# Fitting a minibinder to molybdenum cofactor biosynthesis protein B

Picture an exposed strand edge, with a helix alongside it and a loop nearby. This is the surface of molybdenum cofactor biosynthesis protein B that our 68-residue minibinder covers.

Here is the target: MESNHLKPLTVTGAVITVSSSRKPGTDASGKALIDLLSADGIEVTHYAVVPDDVARIRAEVSAATSRATCVIVTGGTGLTPDDVTIEAVAPLLAKTIDGFGELFRLKSYEEIGTAAILSRAIAGVIDGRAVFCIPGSTKAVTLAAREIIIPEIRHILTHASSGQR

And here is the starting binder: QGPFYIEIDADNVEEGKEIAKKKFKKEGKEVEFIFVIDIVEYDDDEPYIMLLFKDQDGEYRHVIFKKN

A model of the two together, with the target as the first chain:
Amino acid sequence: MESNHLKPLTVTGAVITVSSSRKPGTDASGKALIDLLSADGIEVTHYAVVPDDVARIRAEVSAATSRATCVIVTGGTGLTPDDVTIEAVAPLLAKTIDGFGELFRLKSYEEIGTAAILSRAIAGVIDGRAVFCIPGSTKAVTLAAREIIIPEIRHILTHASSGQR
Amino acid sequence: QGPFYIEIDADNVEEGKEIAKKKFKKEGKEVEFIFVIDIVEYDDDEPYIMLLFKDQDGEYRHVIFKKN
Repeated sequence: MESNHLKPLTVTGAVITVSSSRKPGTDASGKALIDLLSADGIEVTHYAVVPDDVARIRAEVSAATSRATCVIVTGGTGLTPDDVTIEAVAPLLAKTIDGFGELFRLKSYEEIGTAAILSRAIAGVIDGRAVFCIPGSTKAVTLAAREIIIPEIRHILTHASSGQR
Repeated sequence: QGPFYIEIDADNVEEGKEIAKKKFKKEGKEVEFIFVIDIVEYDDDEPYIMLLFKDQDGEYRHVIFKKN
């Protein structure tokens, strides 16, 4: 088969907010992600708020990748000692999508200028599922979801699921 | 500032939908049910269910209840 992008593809979403201070009701960024994914017809099956703890983040990502094909982890990507999301998730990725962080910062630069160098973001594949780690602000999640994740998720999943074995 | 969702008492999804639609109708809102979302919070012993609706103005409405 020359390409898998023509196969029927189910995209489902999971949203994981990493925060030691937010609760589901006060999580504006999580709400924005749920609403943006839903507006594109992506069913959000799983939503979690977890603390800034490596073991808890890893456990929740593992649970989410068993339940959804598009997992978005928001928060905990800054430069403080408590910002451990990327450190938790990056070792789990079988493949990295280096272009995601590059494009995110490029688009962020158009909004905030050189401050974009502080915006850590990664993406990759776990067991044929797409996983994204992005900053926790509402502006950051909206930019990532609307301008990158939603437009490309089906293409990403086609390639991720076409990997052989 | 309060939570973005409304919490209700319901024993299942279908009951939750009916309660939510009645509450929104009293506020002058007609809503369309979209999705059921499982909620996990790291300090909560019981899971919640979120019901996602869209109102006639295109705004999303979020209703939660404890899963029995």

Every structure and every shift in binding we discuss comes from computation, with no experiment to confirm it.

The binder's first strand pairs with the backbone of target Thr45, Tyr47 and Val49. Its N-terminal loop lies over target Pro24 and Gly25, and its third strand meets the helix. We compare each mutant with the parent, the best design so far, and carry substitutions forward only when the mutant outranks it.

## Y42W

Binder Tyr42 makes a backbone hydrogen bond to target Val49 and rests against Val50, Pro51 and Arg56. Binding with Y42W is predicted to hold, so the parent stays. Tryptophan gives up those contacts for target Pro24, while binder Asp38 settles against target Arg67. The gains may offset the losses.

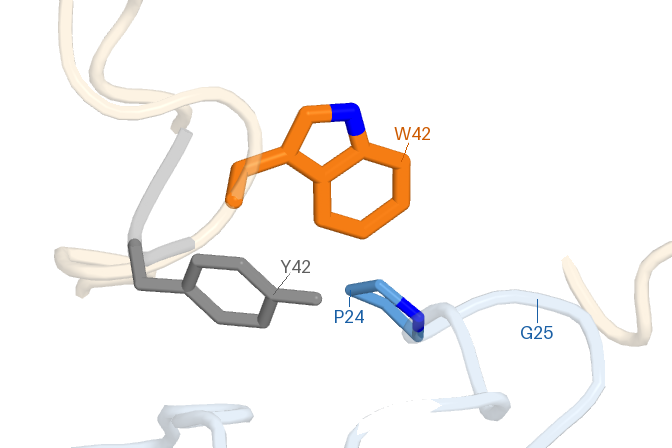
Y42W near target Pro24 and Gly25, with the old binder overlaid on the new pose, the old side chain gray, the new one orange and target residues blue. Throughout, dashed lines are the polar contacts of just the one model drawn; the description keeps to bonds found in a majority of the models.

## Y42R/H62V

Now Tyr42 changes along with binder His62, which touches target Lys31 and hydrogen-bonds to Asp35. This mutant is modelled as a far worse binder than the parent. No reliable pose emerges, so we cannot divide the blame between the substitutions.

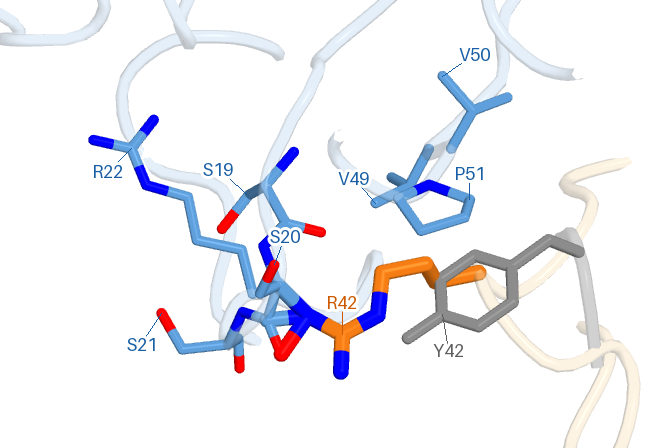
Y42R beside target Ser19 to Arg22 and Val49 to Pro51.

## F4L

Binder Phe4 contacts target Gly25 and Lys31, with a backbone hydrogen bond to the glycine. We would expect F4L to bind about as tightly as the parent, which we retain. Leucine keeps those interactions and adds target Thr26, Asp27 and Ala28, although binder Pro3 slips off the glycine. An aromatic ring seems dispensable here.

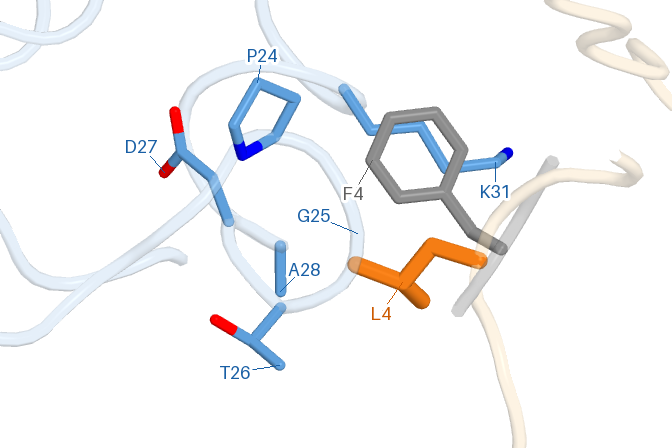
F4L with target Pro24 to Ala28 and Lys31.

## I39Y/Y42D

Binder Ile39 lies against target Pro24 and Tyr47, and binder Tyr42 against target Val50, Pro51 and Arg56. The mutant's affinity is estimated to be far below the parent's. It has no dependable pose, so crowding at 39 and lost packing at 42 are only guesses.

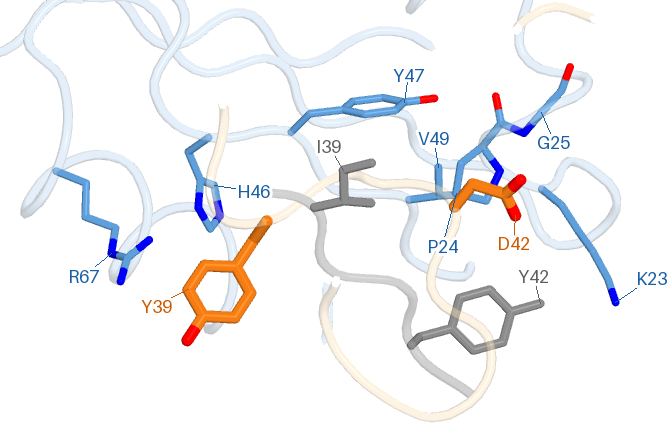
I39Y/Y42D overlaid on the parent's pose, near target Pro24, Tyr47 and Val49.

## E41Y

Binder Glu41 touches only target Pro24. With E41Y, predicted binding improves, and this mutant becomes the parent. Tyrosine keeps the proline contact and also reaches target Lys23 and Val49. Its ring probably suits the nonpolar surfaces of proline and valine better than a carboxylate does.

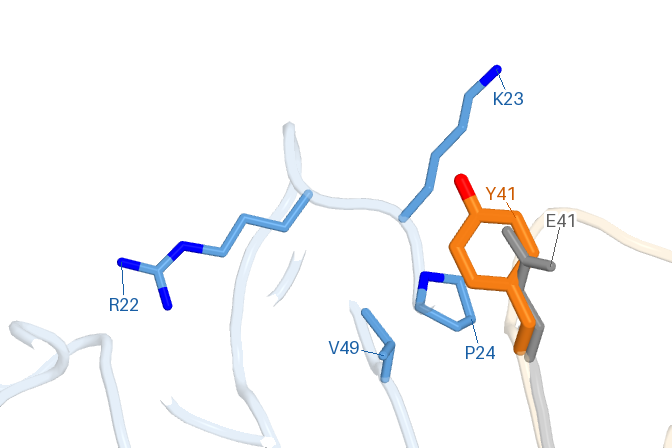
E41Y with target Arg22, Lys23, Pro24 and Val49.

## F35Y

Binder Phe35 sits against target Ser38, Glu43 and Val44. F35Y is computed to be about as good a binder as the parent, and we leave it behind. Tyrosine adds hydrogen bonds to target Ser38 and the Val44 backbone. These may merely repay the cost of taking polar groups out of water.

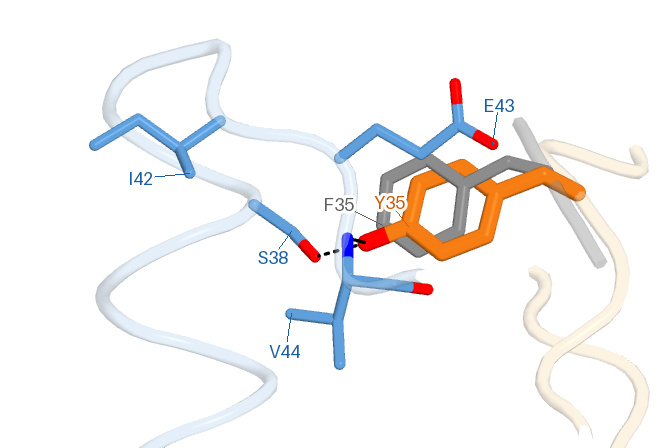
F35Y beside target Ser38, Ile42, Glu43 and Val44.

## M50Y

On the binder's second strand, Met50 just grazes target Ile34. We would expect M50Y to bind far more weakly than the parent. Yet tyrosine makes fuller contact with that isoleucine, and the binder gains contacts with target Pro24 and Thr26 elsewhere. The contacts do not explain this loss.

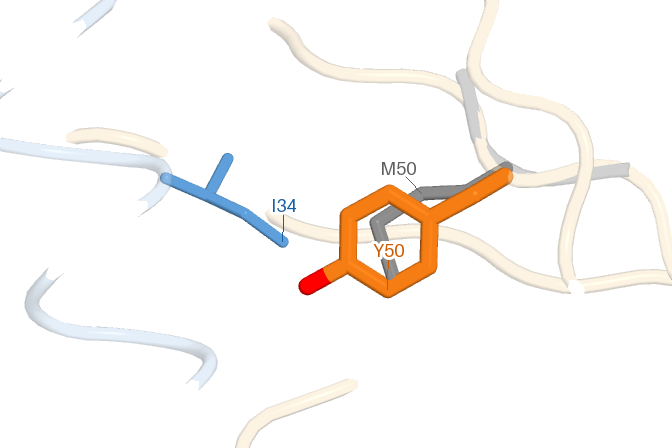
M50Y next to target Ile34.

## L52E

Further along that strand, Leu52 brushes target Asp35 and Ser38. The estimated affinity of L52E is lower than the parent's. Glutamate hydrogen-bonds to the serine but brings its negative charge close to the aspartate, and binder His62 loses its hold on target Lys31 and Asp35. Repulsion is a likely contributor.

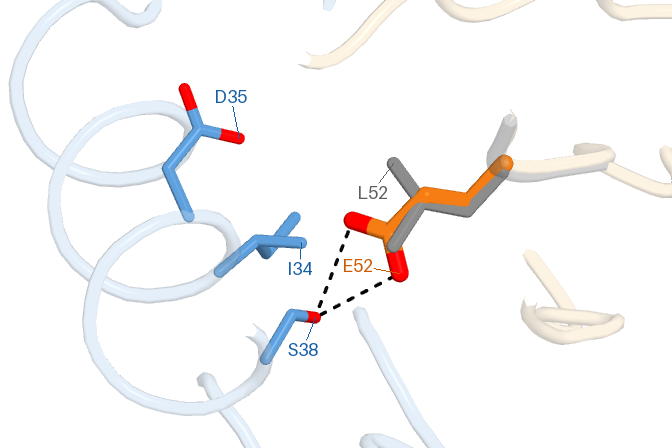
L52E with target Ile34, Asp35 and Ser38.

## D38F/M50F

Binder Asp38 pairs with the backbone of target Thr45 and Tyr47 and forms a salt bridge with Arg67, while binder Met50 skims target Ile34. With D38F/M50F, predicted binding worsens sharply. There is no trustworthy pose to inspect. The result echoes the earlier ring at 50, but either substitution could be responsible.

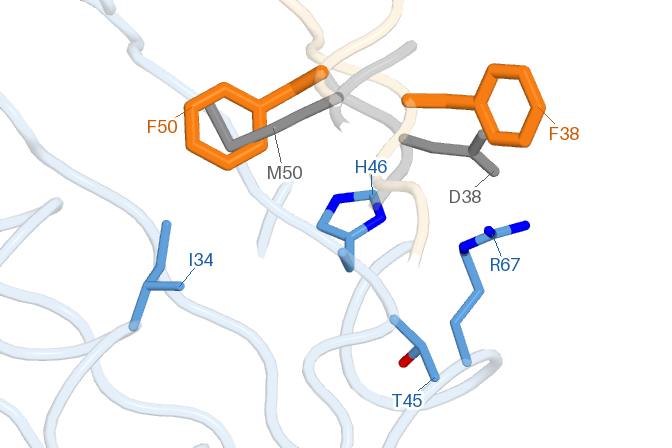
D38F/M50F with target Ile34, Thr45, His46 and Arg67.

## I37W/Y41H

Binder Ile37 nestles against target Ile34, Val44 and His46, and binder Tyr41 covers target Lys23, Pro24 and Val49. The modelled mutant is a much poorer binder than the parent and cannot be placed with confidence. Tryptophan may be too bulky between the target's helix and strand, though we cannot separate its effect from the histidine's.

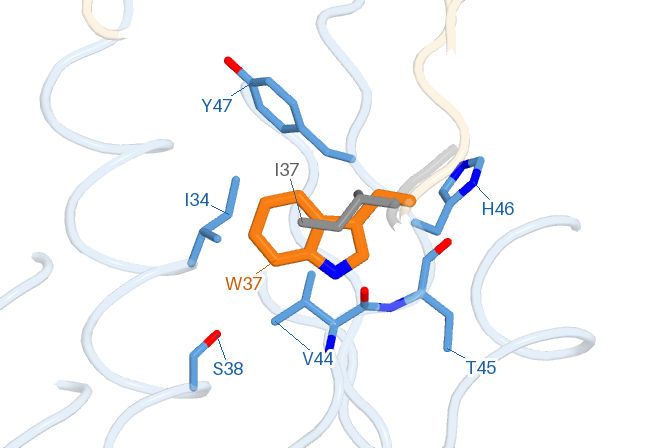
I37W overlaid on the parent's pose, among target Ile34, Ser38 and Val44 to Tyr47.

## L52Y

We return to binder Leu52 and its light contact with target Asp35 and Ser38. We would expect L52Y to bind more weakly than the parent. Tyrosine leans on target Ile34 and hydrogen-bonds to Asp35, but binder Pro3 and Phe4 let go of target Gly25, losing a backbone hydrogen bond. As with glutamate, a local gain seems to unsettle contacts elsewhere.

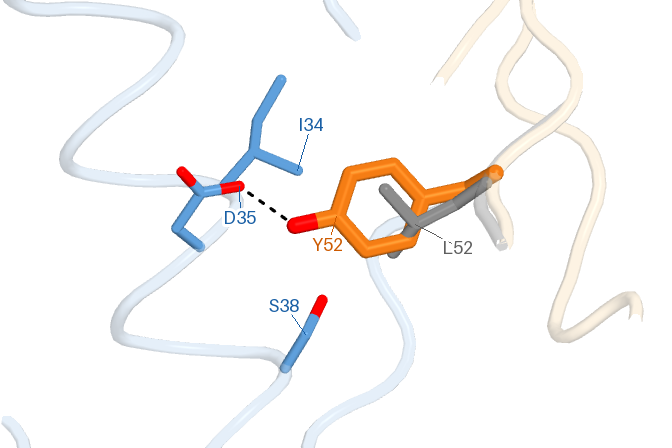
L52Y beside target Ile34, Asp35 and Ser38.

## F4Q/Y41Q

Here two binder rings become amides: Phe4, on target Gly25 and Lys31, and Tyr41, on target Lys23, Pro24 and Val49. Affinity is estimated to fall below the parent's. Gln4 finds no lasting contact, and Gln41 keeps only the proline. Lost packing at either site could account for the drop.

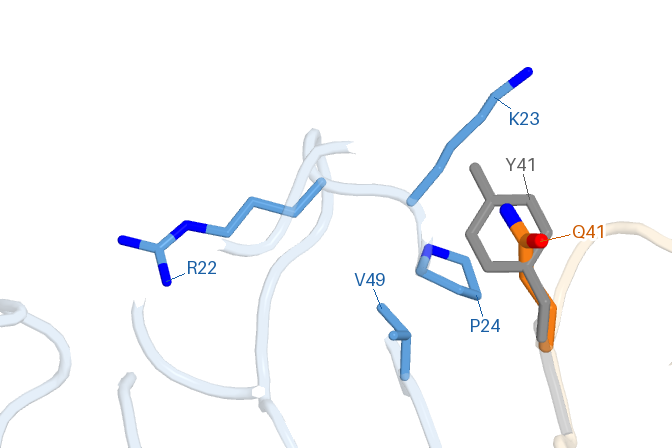
Y41Q with target Arg22, Lys23, Pro24 and Val49.

## Y41D

What if binder Tyr41, spanning target Lys23, Pro24 and Val49, changes alone? Binding with Y41D is predicted to worsen. Aspartate touches only the proline, just as the original glutamate does. An acid here appears to be a poor match for the nonpolar surface around target Val49.

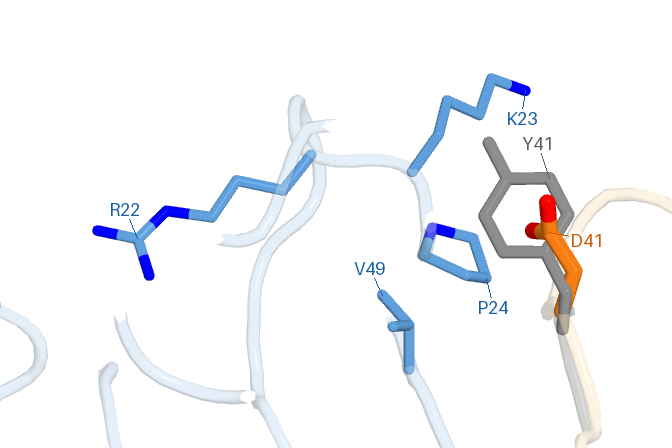
Y41D near target Arg22, Lys23, Pro24 and Val49.

## D38N/I39M

Binder Asp38 supplies strand pairing and the salt bridge to target Arg67, and in this parent binder Ile39 touches only target Tyr47. D38N/I39M is computed to be a better binder than the parent and takes its place.

Asparagine loses the salt bridge, keeps the pairing and adds a hydrogen bond to the backbone of target Thr45. Methionine reaches both target Pro24 and Tyr47, and binder Met50 now meets that tyrosine too. A closer fit along the strand may outweigh the lost charge pair, but neither substitution can claim the credit alone.

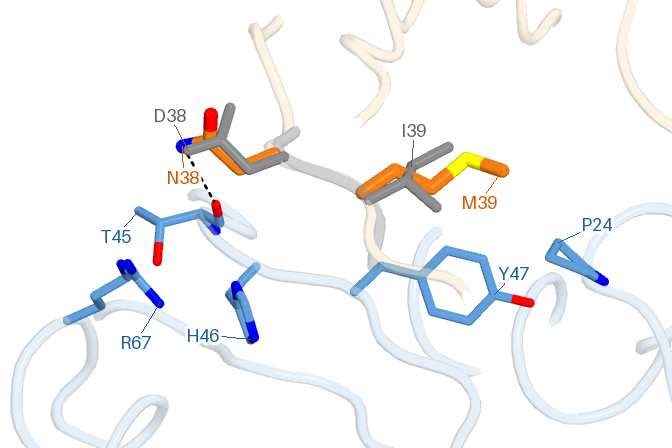
D38N/I39M with target Pro24, Thr45, His46, Tyr47 and Arg67.

## I37V/Y41A

Now two binder side chains shrink: Ile37, which touches target Val44, His46 and Tyr47, and Tyr41, still on target Lys23, Pro24 and Val49. We would expect this mutant to bind much more weakly than the parent. Valine no longer reaches target Tyr47, and alanine retains only target Pro24. Thinner packing along the paired strand is a plausible cause, with each substitution's share unknown.

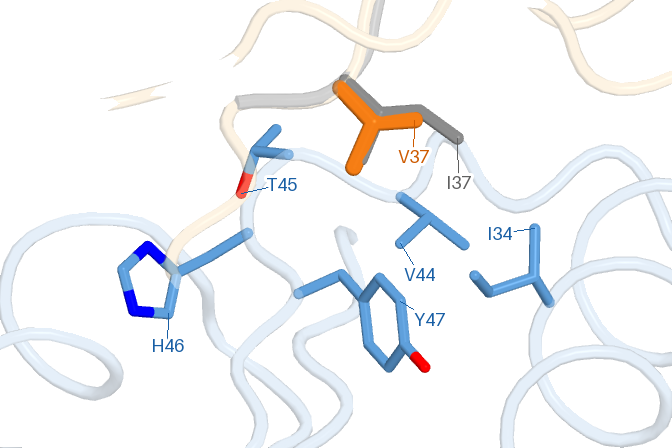
I37V beside target Ile34 and Val44 to Tyr47.

## F35S

In this parent, binder Phe35 rests on target Ser38, Ile42 and Glu43. The estimated affinity of F35S is higher than the parent's, so we carry it forward. Serine makes only glancing contact with target Glu43 and Val44, which leaves the gain unexplained. Perhaps a ring, whether phenylalanine or tyrosine, is a burden beside this partly polar patch.

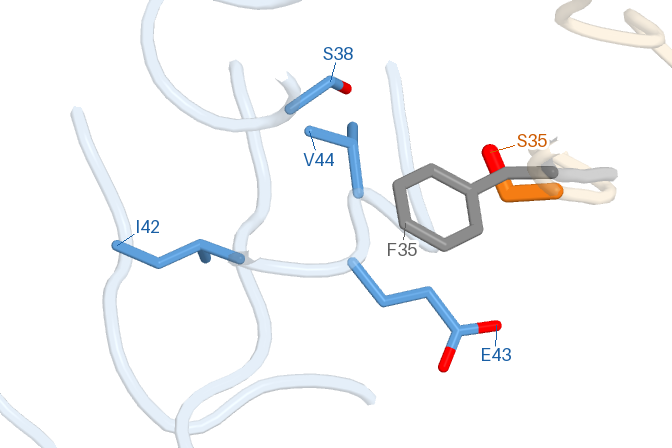
F35S with target Ser38, Ile42, Glu43 and Val44.

## Y41V

Binder Tyr41 again starts against target Lys23, Pro24 and Val49. Binding with Y41V is predicted to hold, and the parent stays. Valine merely brushes target Val49, so the ring's broad contact seems unnecessary, at least in this parent. Tyrosine and valine both offer that residue some nonpolar surface, whereas glutamate, aspartate, glutamine and alanine touch only the proline.

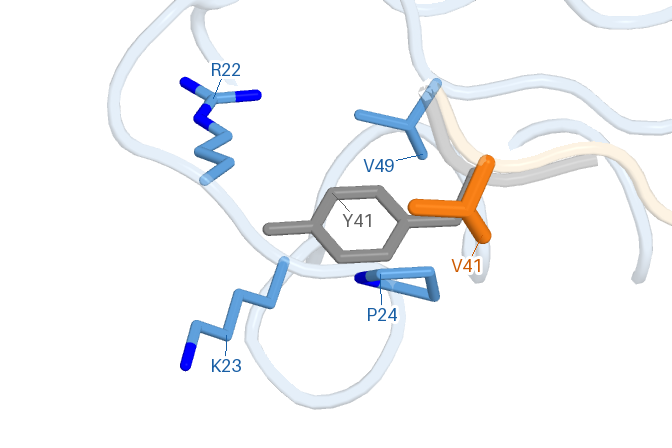
Y41V beside target Arg22, Lys23, Pro24 and Val49.

## F35S/D38N/I39M/E41Y

The best design overall carries these four substitutions: QGPFYIEIDADNVEEGKEIAKKKFKKEGKEVEFISVINMVYYDDDEPYIMLLFKDQDGEYRHVIFKKN

It is predicted to bind far better than the starting binder, and its interface is modelled with confidence.

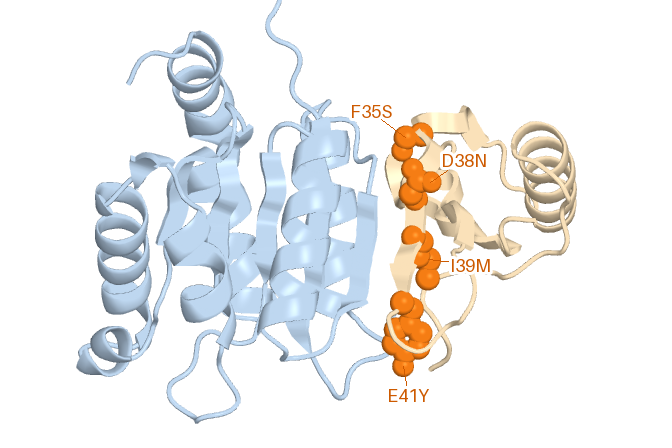
The whole final complex, with the target pale blue, the binder pale orange and the F35S/D38N/I39M/E41Y side chains as orange spheres.

So what does this target want? The predictions favor a binder that extends its sheet, with binder positions 38, 40 and 42 hydrogen-bonding to the backbone of target Thr45, Tyr47 and Val49. On one flank, binder Pro3, Phe4 and Tyr5 cover the loop around target Gly25. On the other, binder Leu52, Tyr60 and His62 meet the helix, the histidine hydrogen-bonding to target Asp35.

Along the binder's pairing strand, the predictions favor a small serine at 35, isoleucine at 37, and asparagine at 38 together with a flexible, nonpolar methionine at 39. Position 41 does best with some hydrophobic bulk, from tyrosine or valine. Leucine can stand in at 4, and tryptophan at 42.

They argue against acids at binder positions 41 and 52, and against tyrosine at 50 and 52, where methionine and leucine fare better. Rings at 37 to 39, charges at 42, glutamine at 4 and valine at 37 or 62 are also suspect, although we see them only in double mutants. Above all, the predictions favor side chains that fit while leaving the strand pairing and both flanks undisturbed, even when a larger residue would touch more of the target.